# Side-chain replacements in a nanobody against a Euryhalocaulis NUDIX hydrolase

Target, a NUDIX hydrolase from Euryhalocaulis: MADADEGYLMLETVKQLWPTREKLTGPAITQAGVIPYAVKDGVAVYLLVTSRRTGRWIFPKGGCDAGESAPECAAREAREEAGVEGEVTGPAVGFYRDRKVHPMRRKLIEVAMYPLRVSEQLEDWPEKDERQRHWATLEEARKLLTTPGLFELVERAEEHILAAHEASGAGHQA

Starting nanobody, numbered sequentially along the chain: EVQLVESGGGVVQPGGSLRLSCVASRISDSRISMAWYRQTPGNQRDWLATINVLGITEYADSVKGRFTVSRDNAKNTVYLQMNSLRPEDTALYYCRDIVTGYWGQGTLVTVSS

Folding the sequences together gives this model.
């Protein structure tokens, strides 16, 4: 981040998302993440996972492999980190910025977030022993998700998810 | 803040059953997501099972098939039904509010002949 970009972070992110006093290394690293969801009894629930280092509640995310599209990457991270499979149901609902904590330096990460309708929850998956998973309502997600900007993406996703659920006729069920 | 009180612990023979209860109070809405943990001396607390506000459950491999978590929303209570108990299930059992991270006081389960 150049001086102008750092000033931009001070003007816009000091109030909202980013620390302005720490030097960020290089341009933001783009990753793909996923908002895995299901609708049960007309209520959307979201599958959160704990981060491996700090145990904070987050969504699955990571860097894309060579030749992998961002939606494919998001789906793969859902399987690897959260043990779920399903279908990415729309374009990215937005981005959030986070920082990868390193003992010497911090790096800015920008994560594009994709909604994924879960069709299968696996009993065994690569990171099962390293992370917990939890199906949260929107209200719980508001309290559990502490990364700046992340909850707002879930809110945006929910609007589209519930609208699509209603349009499919499934919302008329009891 | 939420307050959690576990009960139902006791002494049981191997192969026996117990039902633990976790009563939640000091909440404006009686529906919270809860998890059960257990702890033996000198070790960290091990996660056992979770039940969310909608009744979706998940279990640790060590207890799957033997333990069942359930909830009674009218009583603000989550249960842990423990069947086919083994001596290695002897531990202090805790419930935990997933959102706040608060713990109950624990209830002791001893499985011995």
């Amino acid at each position: 981040m150049a001086d102008a970009d750092e000033g931009y972070l001070m003007l816009e992110t000091v109030k909202q998302l980013w620390p302005t006093r720490e030097k960020l290394t290089g341009p933001a690293i783009t990753q793909a993440g996923v908002i895995p969801y299901a609708v049960k009894d007309g209520v959307a629930v979201y599958l959160l996972v704990t981060s491996r280092r700090t145990g904070r509640w987050i969504f699955p995310k990571g860097g894309c492999d060579a030749g992998e599209s961002a939606p494919e990457c998001a789906a793969r991270e859902a399987r690897e980190e959260a043990g779920v499979e399903g279908e990415v149901t729309g374009p990215a609902v937005g981005f959030y910025r986070d920082r990868k904590v390193h003992p010497m330096r911090r790096k800015l990460i920008e994560v594009a977030m994709y909604p994924l309708r879960v069709s299968e929850q696996l009993e065994d998956w690569p990171e099962k022993d390293e992370r917990q998973r939890h199906w949260a309502t929107l209200e719980e997600a508001r309290k559990l998700l502490t990364t700046p900007g992340l909850f707002e993406l879930v809110e945006r996703a929910e609007e589209h998810i519930l609208a699509a659920h209603e349009a499919s006729g499934a919302g008329h069920q009891a | 803040e939420v307050q959690l009180v576990e009960s139902g612990g006791g002494v049981v023979q191997p192969g026996g059953s117990l039902r633990l209860s976790c009563v939640a109070s000091r909440i404006s809405d009686s529906r919270i997501s809860m998890a059960w943990y257990r702890q033996t001396p000198g070790n960290q607390r091990d996660w056992l099972a979770t039940i969310n506000v909608l009744g979706i459950t998940e279990y640790a491999d060590s207890v799957k098939g033997r333990f069942t978590v359930s909830r009674d929303n009218a009583k603000n209570t989550v249960y842990l039904q423990m069947n086919s108990l083994r001596p290695e299930d002897t531990a202090l059992y805790y419930c935990r509010d997933i959102v706040t991270g608060y713990w109950g006081q624990g209830t002791l389960v001893t499985v011995s002949s």

All structures and binding outcomes here are computational estimates, and none has been measured.

## CDR2 and CDR1 at target residues 133–140

Round 1 makes I32T+I56M+E58N, and predicted binding is improved. In CDR2, N58 exchanges the glutamate's salt bridge to target R133 for hydrogen bonds to target Q121 and R133. The flexible M56 keeps the contacts with target K40 and W135 and also reaches V45, while T32 in CDR1 only grazes target E140. Nearby, binder T50 gains a hydrogen bond to the backbone of target R133. The replacements share the credit and are all carried forward.

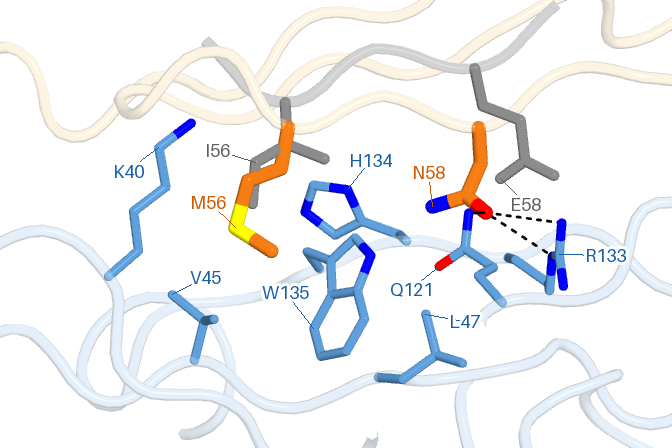
E58N and I56M near target K40, V45, Q121, R133 and W135, with old side chains gray, new ones orange and target residues blue. Only one of the repeated predictions is pictured each time, with dashes for its possible hydrogen bonds; the description keeps to bonds found in a majority of the models.

Round 2, T50L+N58Q, comes out behind the running best in the prediction. L50 still lies against target H134 but has no hydroxyl to bond to the target R133 backbone. The longer Q58 keeps its hydrogen bond to target R133 and misses Q121. Either loss could explain the decline.

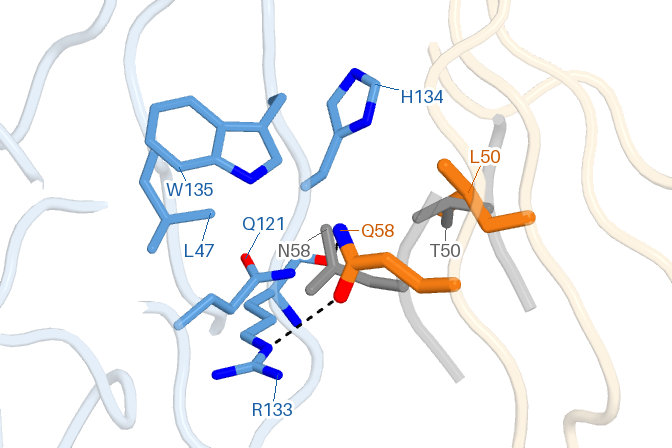
N58Q and T50L beside target Q121, R133 and H134.

With T50Y+N58Y in round 3, predicted affinity falls sharply. The variant cannot be placed reliably on the target. Aromatic rings may be too bulky where binder T50 and N58 bond closely to the target strand around R133.

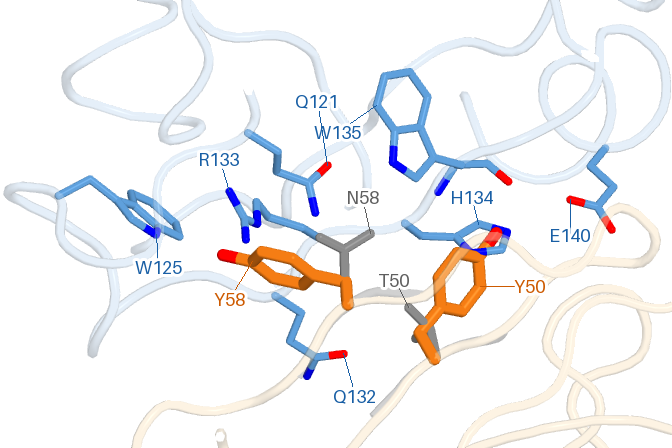
N58Y and T50Y laid onto the earlier pose, near target Q121, R133, H134 and W135.

Round 4 tries S33N in CDR1, and predicted binding is essentially unchanged. Serine hydrogen-bonds to target H134 and E140, whereas asparagine bonds to H134 and only rests against E140. The backbone of binder V53 picks up a bond to target E140, while binder L54 loses target K40 and V43. Gains and losses appear to cancel, and S33 stays.

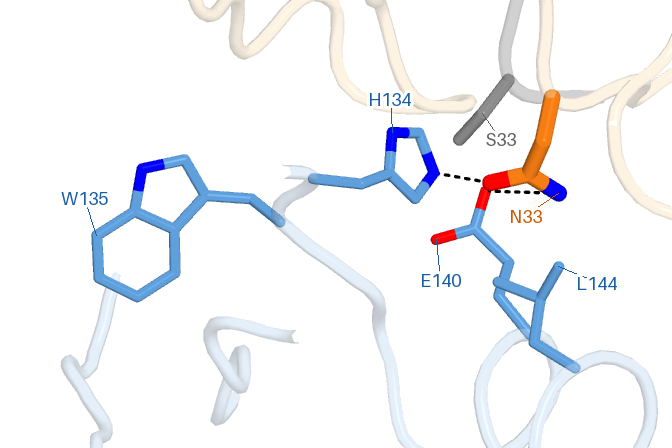
S33N beside target H134, W135, E140 and L144.

## CDR3 and CDR2 around target H134

In round 5, V53I+I98L gives a better predicted binder. Where V53 only brushes target T137, I53 sits against target E140 and bonds to it through the backbone. In CDR3, L98 keeps target H134 and trades L144 for W57, an aromatic partner well suited to leucine. Binder L54 loses target K40, but closer packing elsewhere plausibly outweighs this. Both replacements join the running best, their separate effects unknown.

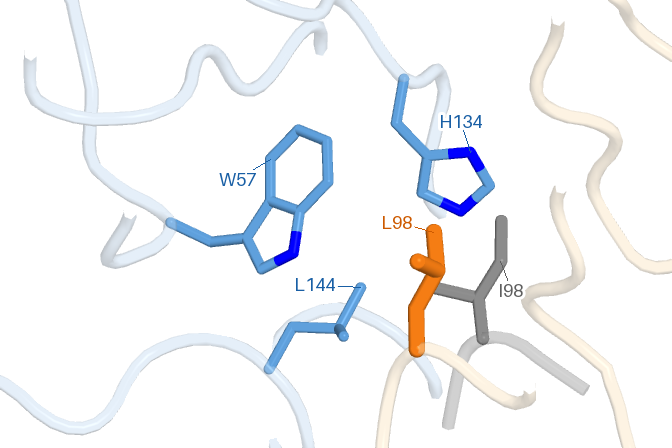
I98L among target W57, H134 and L144.

Round 6 restores the starting glutamate with N58E, and predicted binding is greatly reduced. The salt bridge to target R133 returns at the expense of the hydrogen bonds to target Q121 and R133, and binder T50 loses its bond to the target backbone. This single replacement shows that N58 matters. Its short amide, able both to donate and to accept hydrogen bonds, seems to fit better than a complementary charge.

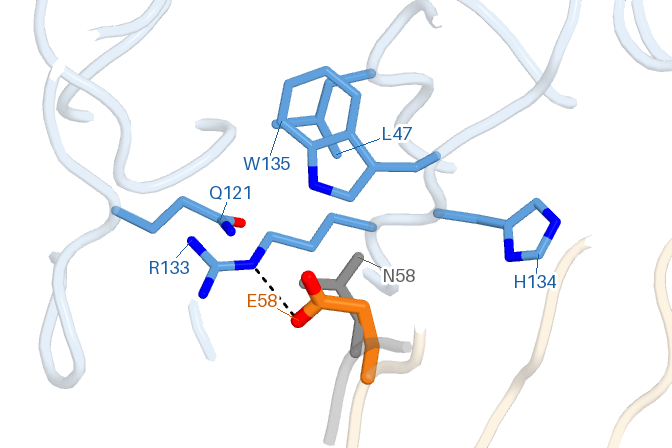
N58E beside target Q121, R133 and W135.

Round 7, T50R+L54P+V99P, is far inferior by the score and yields no dependable model of the complex. In the running best, T50 bonds to target R133 and H134, L54 touches target V43 and T137, and V99 meets target K143 and L144. Arginine may crowd the first site, and prolines may distort the loops, but the causes cannot be separated.

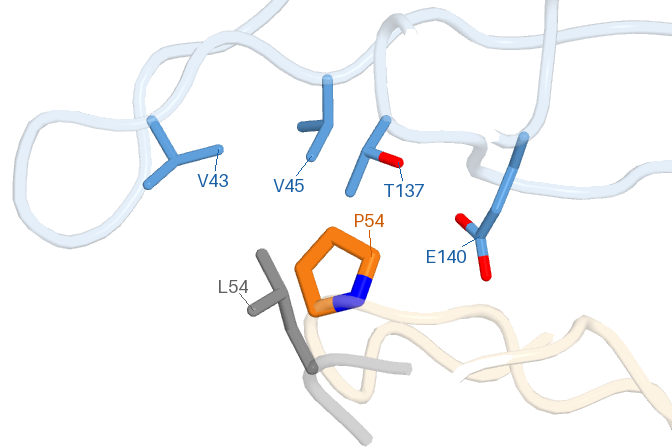
L54P superimposed on the earlier pose, near target V43, V45 and T137.

For N52L+I53M+T57N in round 8, predicted affinity drops steeply, and the binding geometry is uncertain. Leucine cannot reproduce the side-chain hydrogen bond from binder N52 to the backbone of target W135, which is one likely cause. Methionine may also disturb the fit of position 53 against target E140. Binder T57 has only a marginal contact with target W135 to lose.

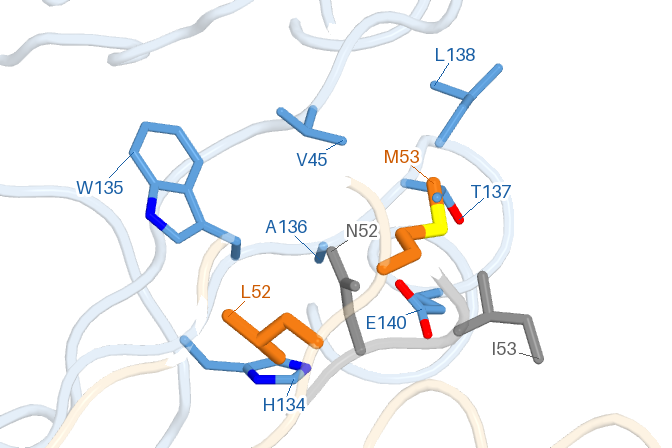
N52L and I53M laid onto the earlier pose, near target W135, T137 and E140.

## The loops facing target W57, W135 and E140

Round 9 introduces T32S+I51V, which comes out far behind in the prediction. Each side chain is only a carbon smaller, yet S32 scarcely reaches target E140, against which T32 rests, and binder I53 loses its contacts with that glutamate. Position 51 skims target H134 with either side chain. The smaller residues may leave the loops less well supported around target E140.

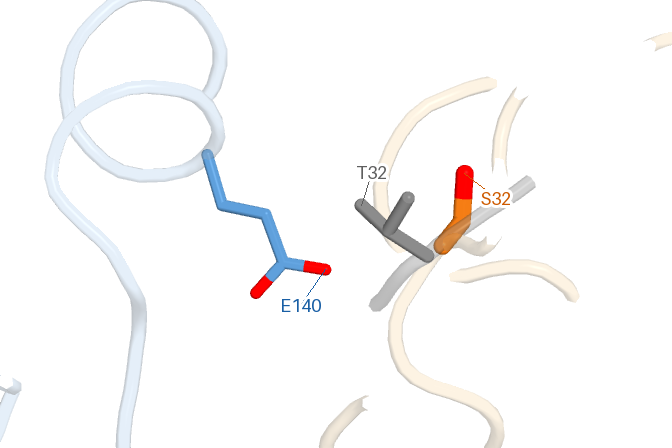
T32S next to target E140.

L98K, in round 10, makes a much poorer predicted binder with no trustworthy placement. Leucine lies against the rings of target W57 and H134, and burying a charged amine there is probably costly.

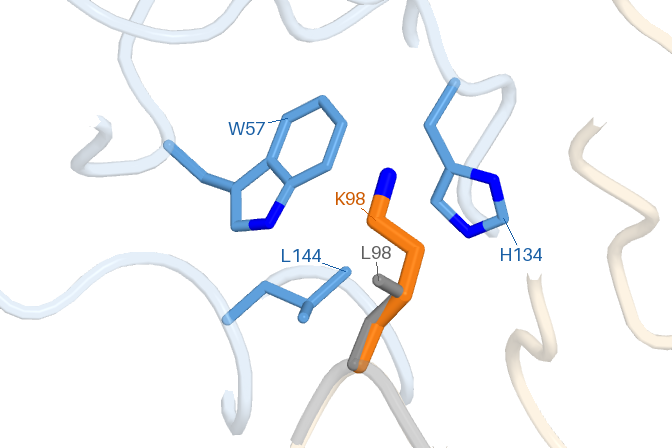
L98K superimposed on the earlier pose, among target W57, H134 and L144.

Round 11 tests N52Y+L54V, and predicted binding is strongly reduced. No clear binding mode emerges. As in round 8, the amide that bonds to the backbone of target W135 is removed, this time for a large ring. The shorter valine may also fall short of target V43 and T137.

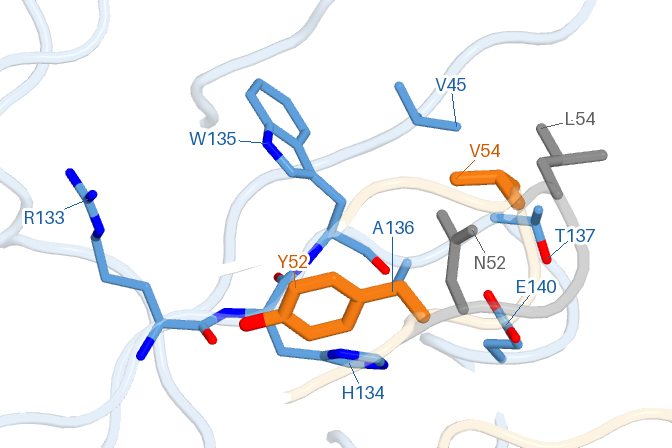
N52Y and L54V laid onto the earlier pose, near target V45, W135 and T137.

Predicted affinity also falls a long way with L98Q in round 12, and the new contacts cannot be assigned with confidence. Glutamine is neutral, so charge alone is unlikely to explain round 10. The patch at target W57 and H134 appears to need a nonpolar partner.

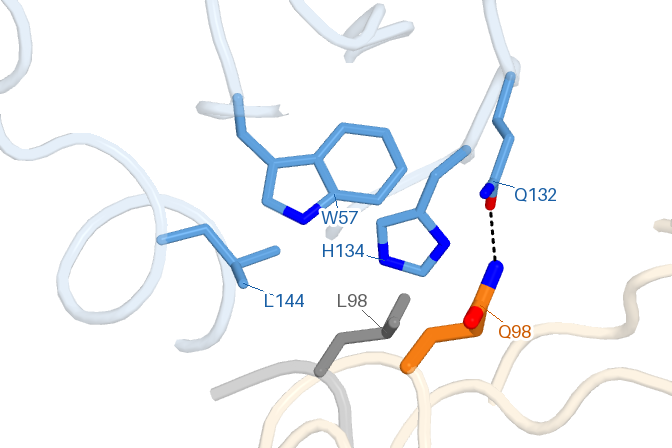
L98Q near target W57, Q132, H134 and L144.

Round 13, S33I+M56E+T57V, is markedly inferior by the score, with no reliable complex. Isoleucine removes the hydroxyl by which binder S33 can bond to target H134 and E140. Glutamate at 56 could pair with target K40, but it also brings charge to the nonpolar target V45 and W135. Either change could be responsible, and a contribution from T57V is not excluded.

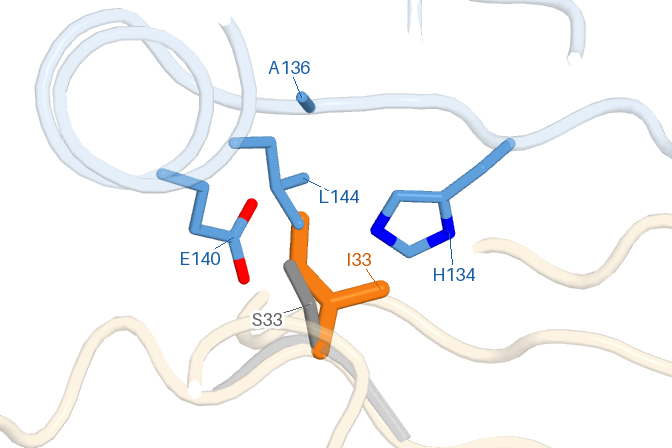
S33I superimposed on the earlier pose, near target H134, A136, E140 and L144.

## CDR1 and the target helix at E140

Round 14 makes R31P in CDR1 and comes out ahead in the prediction. Neither arginine nor proline holds a consistent contact with the target, so the contacts do not explain the gain. Proline may stiffen the loop that carries binder T32 and S33. The replacement is carried forward.

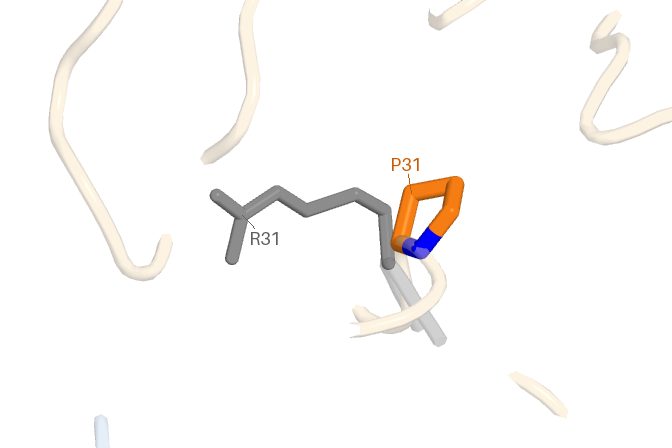
R31P, with no target residue near enough to be drawn.

With T32S+N58K+L98R in round 15, predicted binding is greatly reduced and the binder's placement is unresolved. Lysine would put a positive charge beside target R133 in place of the bonding amide, arginine would bring charge to target W57, and serine may loosen the contact with target E140. Each fits earlier results, though none is isolated here.

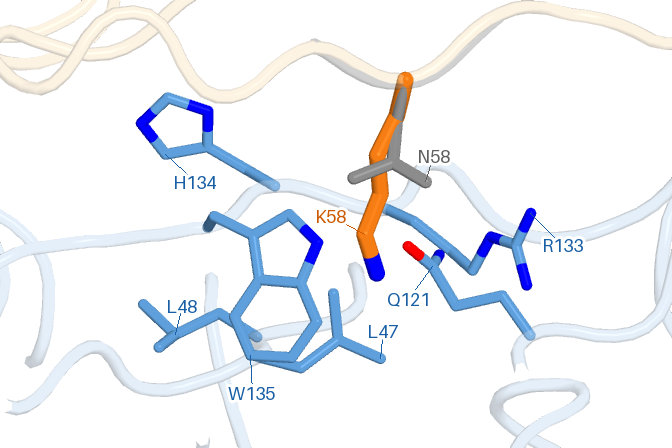
N58K laid onto the earlier pose, near target Q121, R133 and W135.

Round 16, T32E, leaves predicted affinity about level. Glutamate keeps the contact with target E140 and adds a salt bridge to target K143. That attraction may be offset by the like charge of target E140 or by the cost of shedding water. The running best keeps T32.

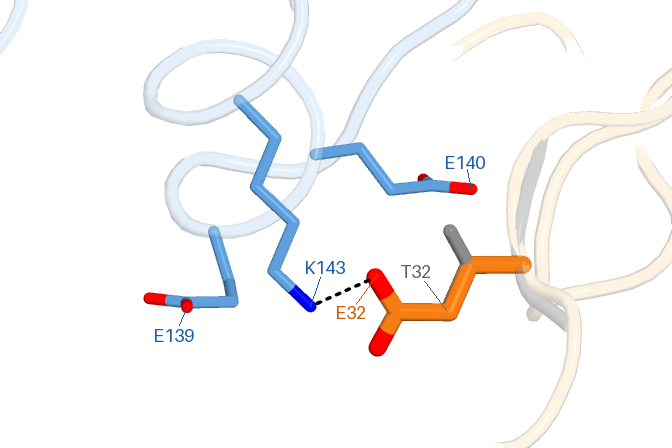
T32E beside target E139, E140 and K143.

## The interface as a whole

The best design is that of round 14, carrying R31P+I32T+V53I+I56M+E58N+I98L. It is a far better predicted binder than the start, and its interface is modelled with confidence.

Final sequence: EVQLVESGGGVVQPGGSLRLSCVASRISDSPTSMAWYRQTPGNQRDWLATINILGMTNYADSVKGRFTVSRDNAKNTVYLQMNSLRPEDTALYYCRDLVTGYWGQGTLVTVSS

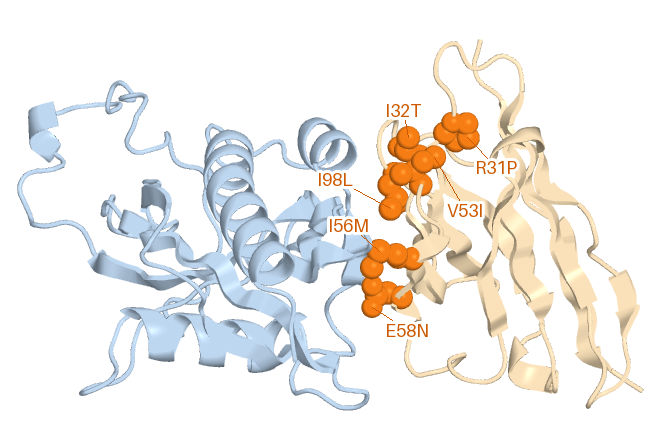
The final complex, with the target pale blue, the binder pale orange and side chains that differ from the start as orange spheres.

The predictions favor compact polar side chains along the target strand from R133 to W135. Binder T50 and N52 bond to its backbone, N58 bonds to target Q121 and R133, and S33 links target H134 and E140. The evidence is most direct for N58, since positions 50 and 52 change only alongside others. Asparagine is tolerated at binder position 33, as is glutamate at 32.

Around these bonds, the predictions favor nonpolar packing: L98 on target W57 and H134, M56 on target V45 and W135, I53 against target E140, and V99 on target K143 and L144. Proline is preferred at binder position 31, outside the contact surface. The framework, never varied here, adds Y37 and W47 at target Q132, and salt bridges from D61 to target K128 and from K64 to target E123.

The clearest things to avoid are polar or charged residues at binder position 98 and glutamate at 58. Combinations that enlarge 50 or 52, or trim 32 and 51 together, also fare poorly. Neither salt bridge introduced by a single replacement, at 58 or at 32, improves predicted binding, so a nearby opposite charge is by itself a weak guide on this surface.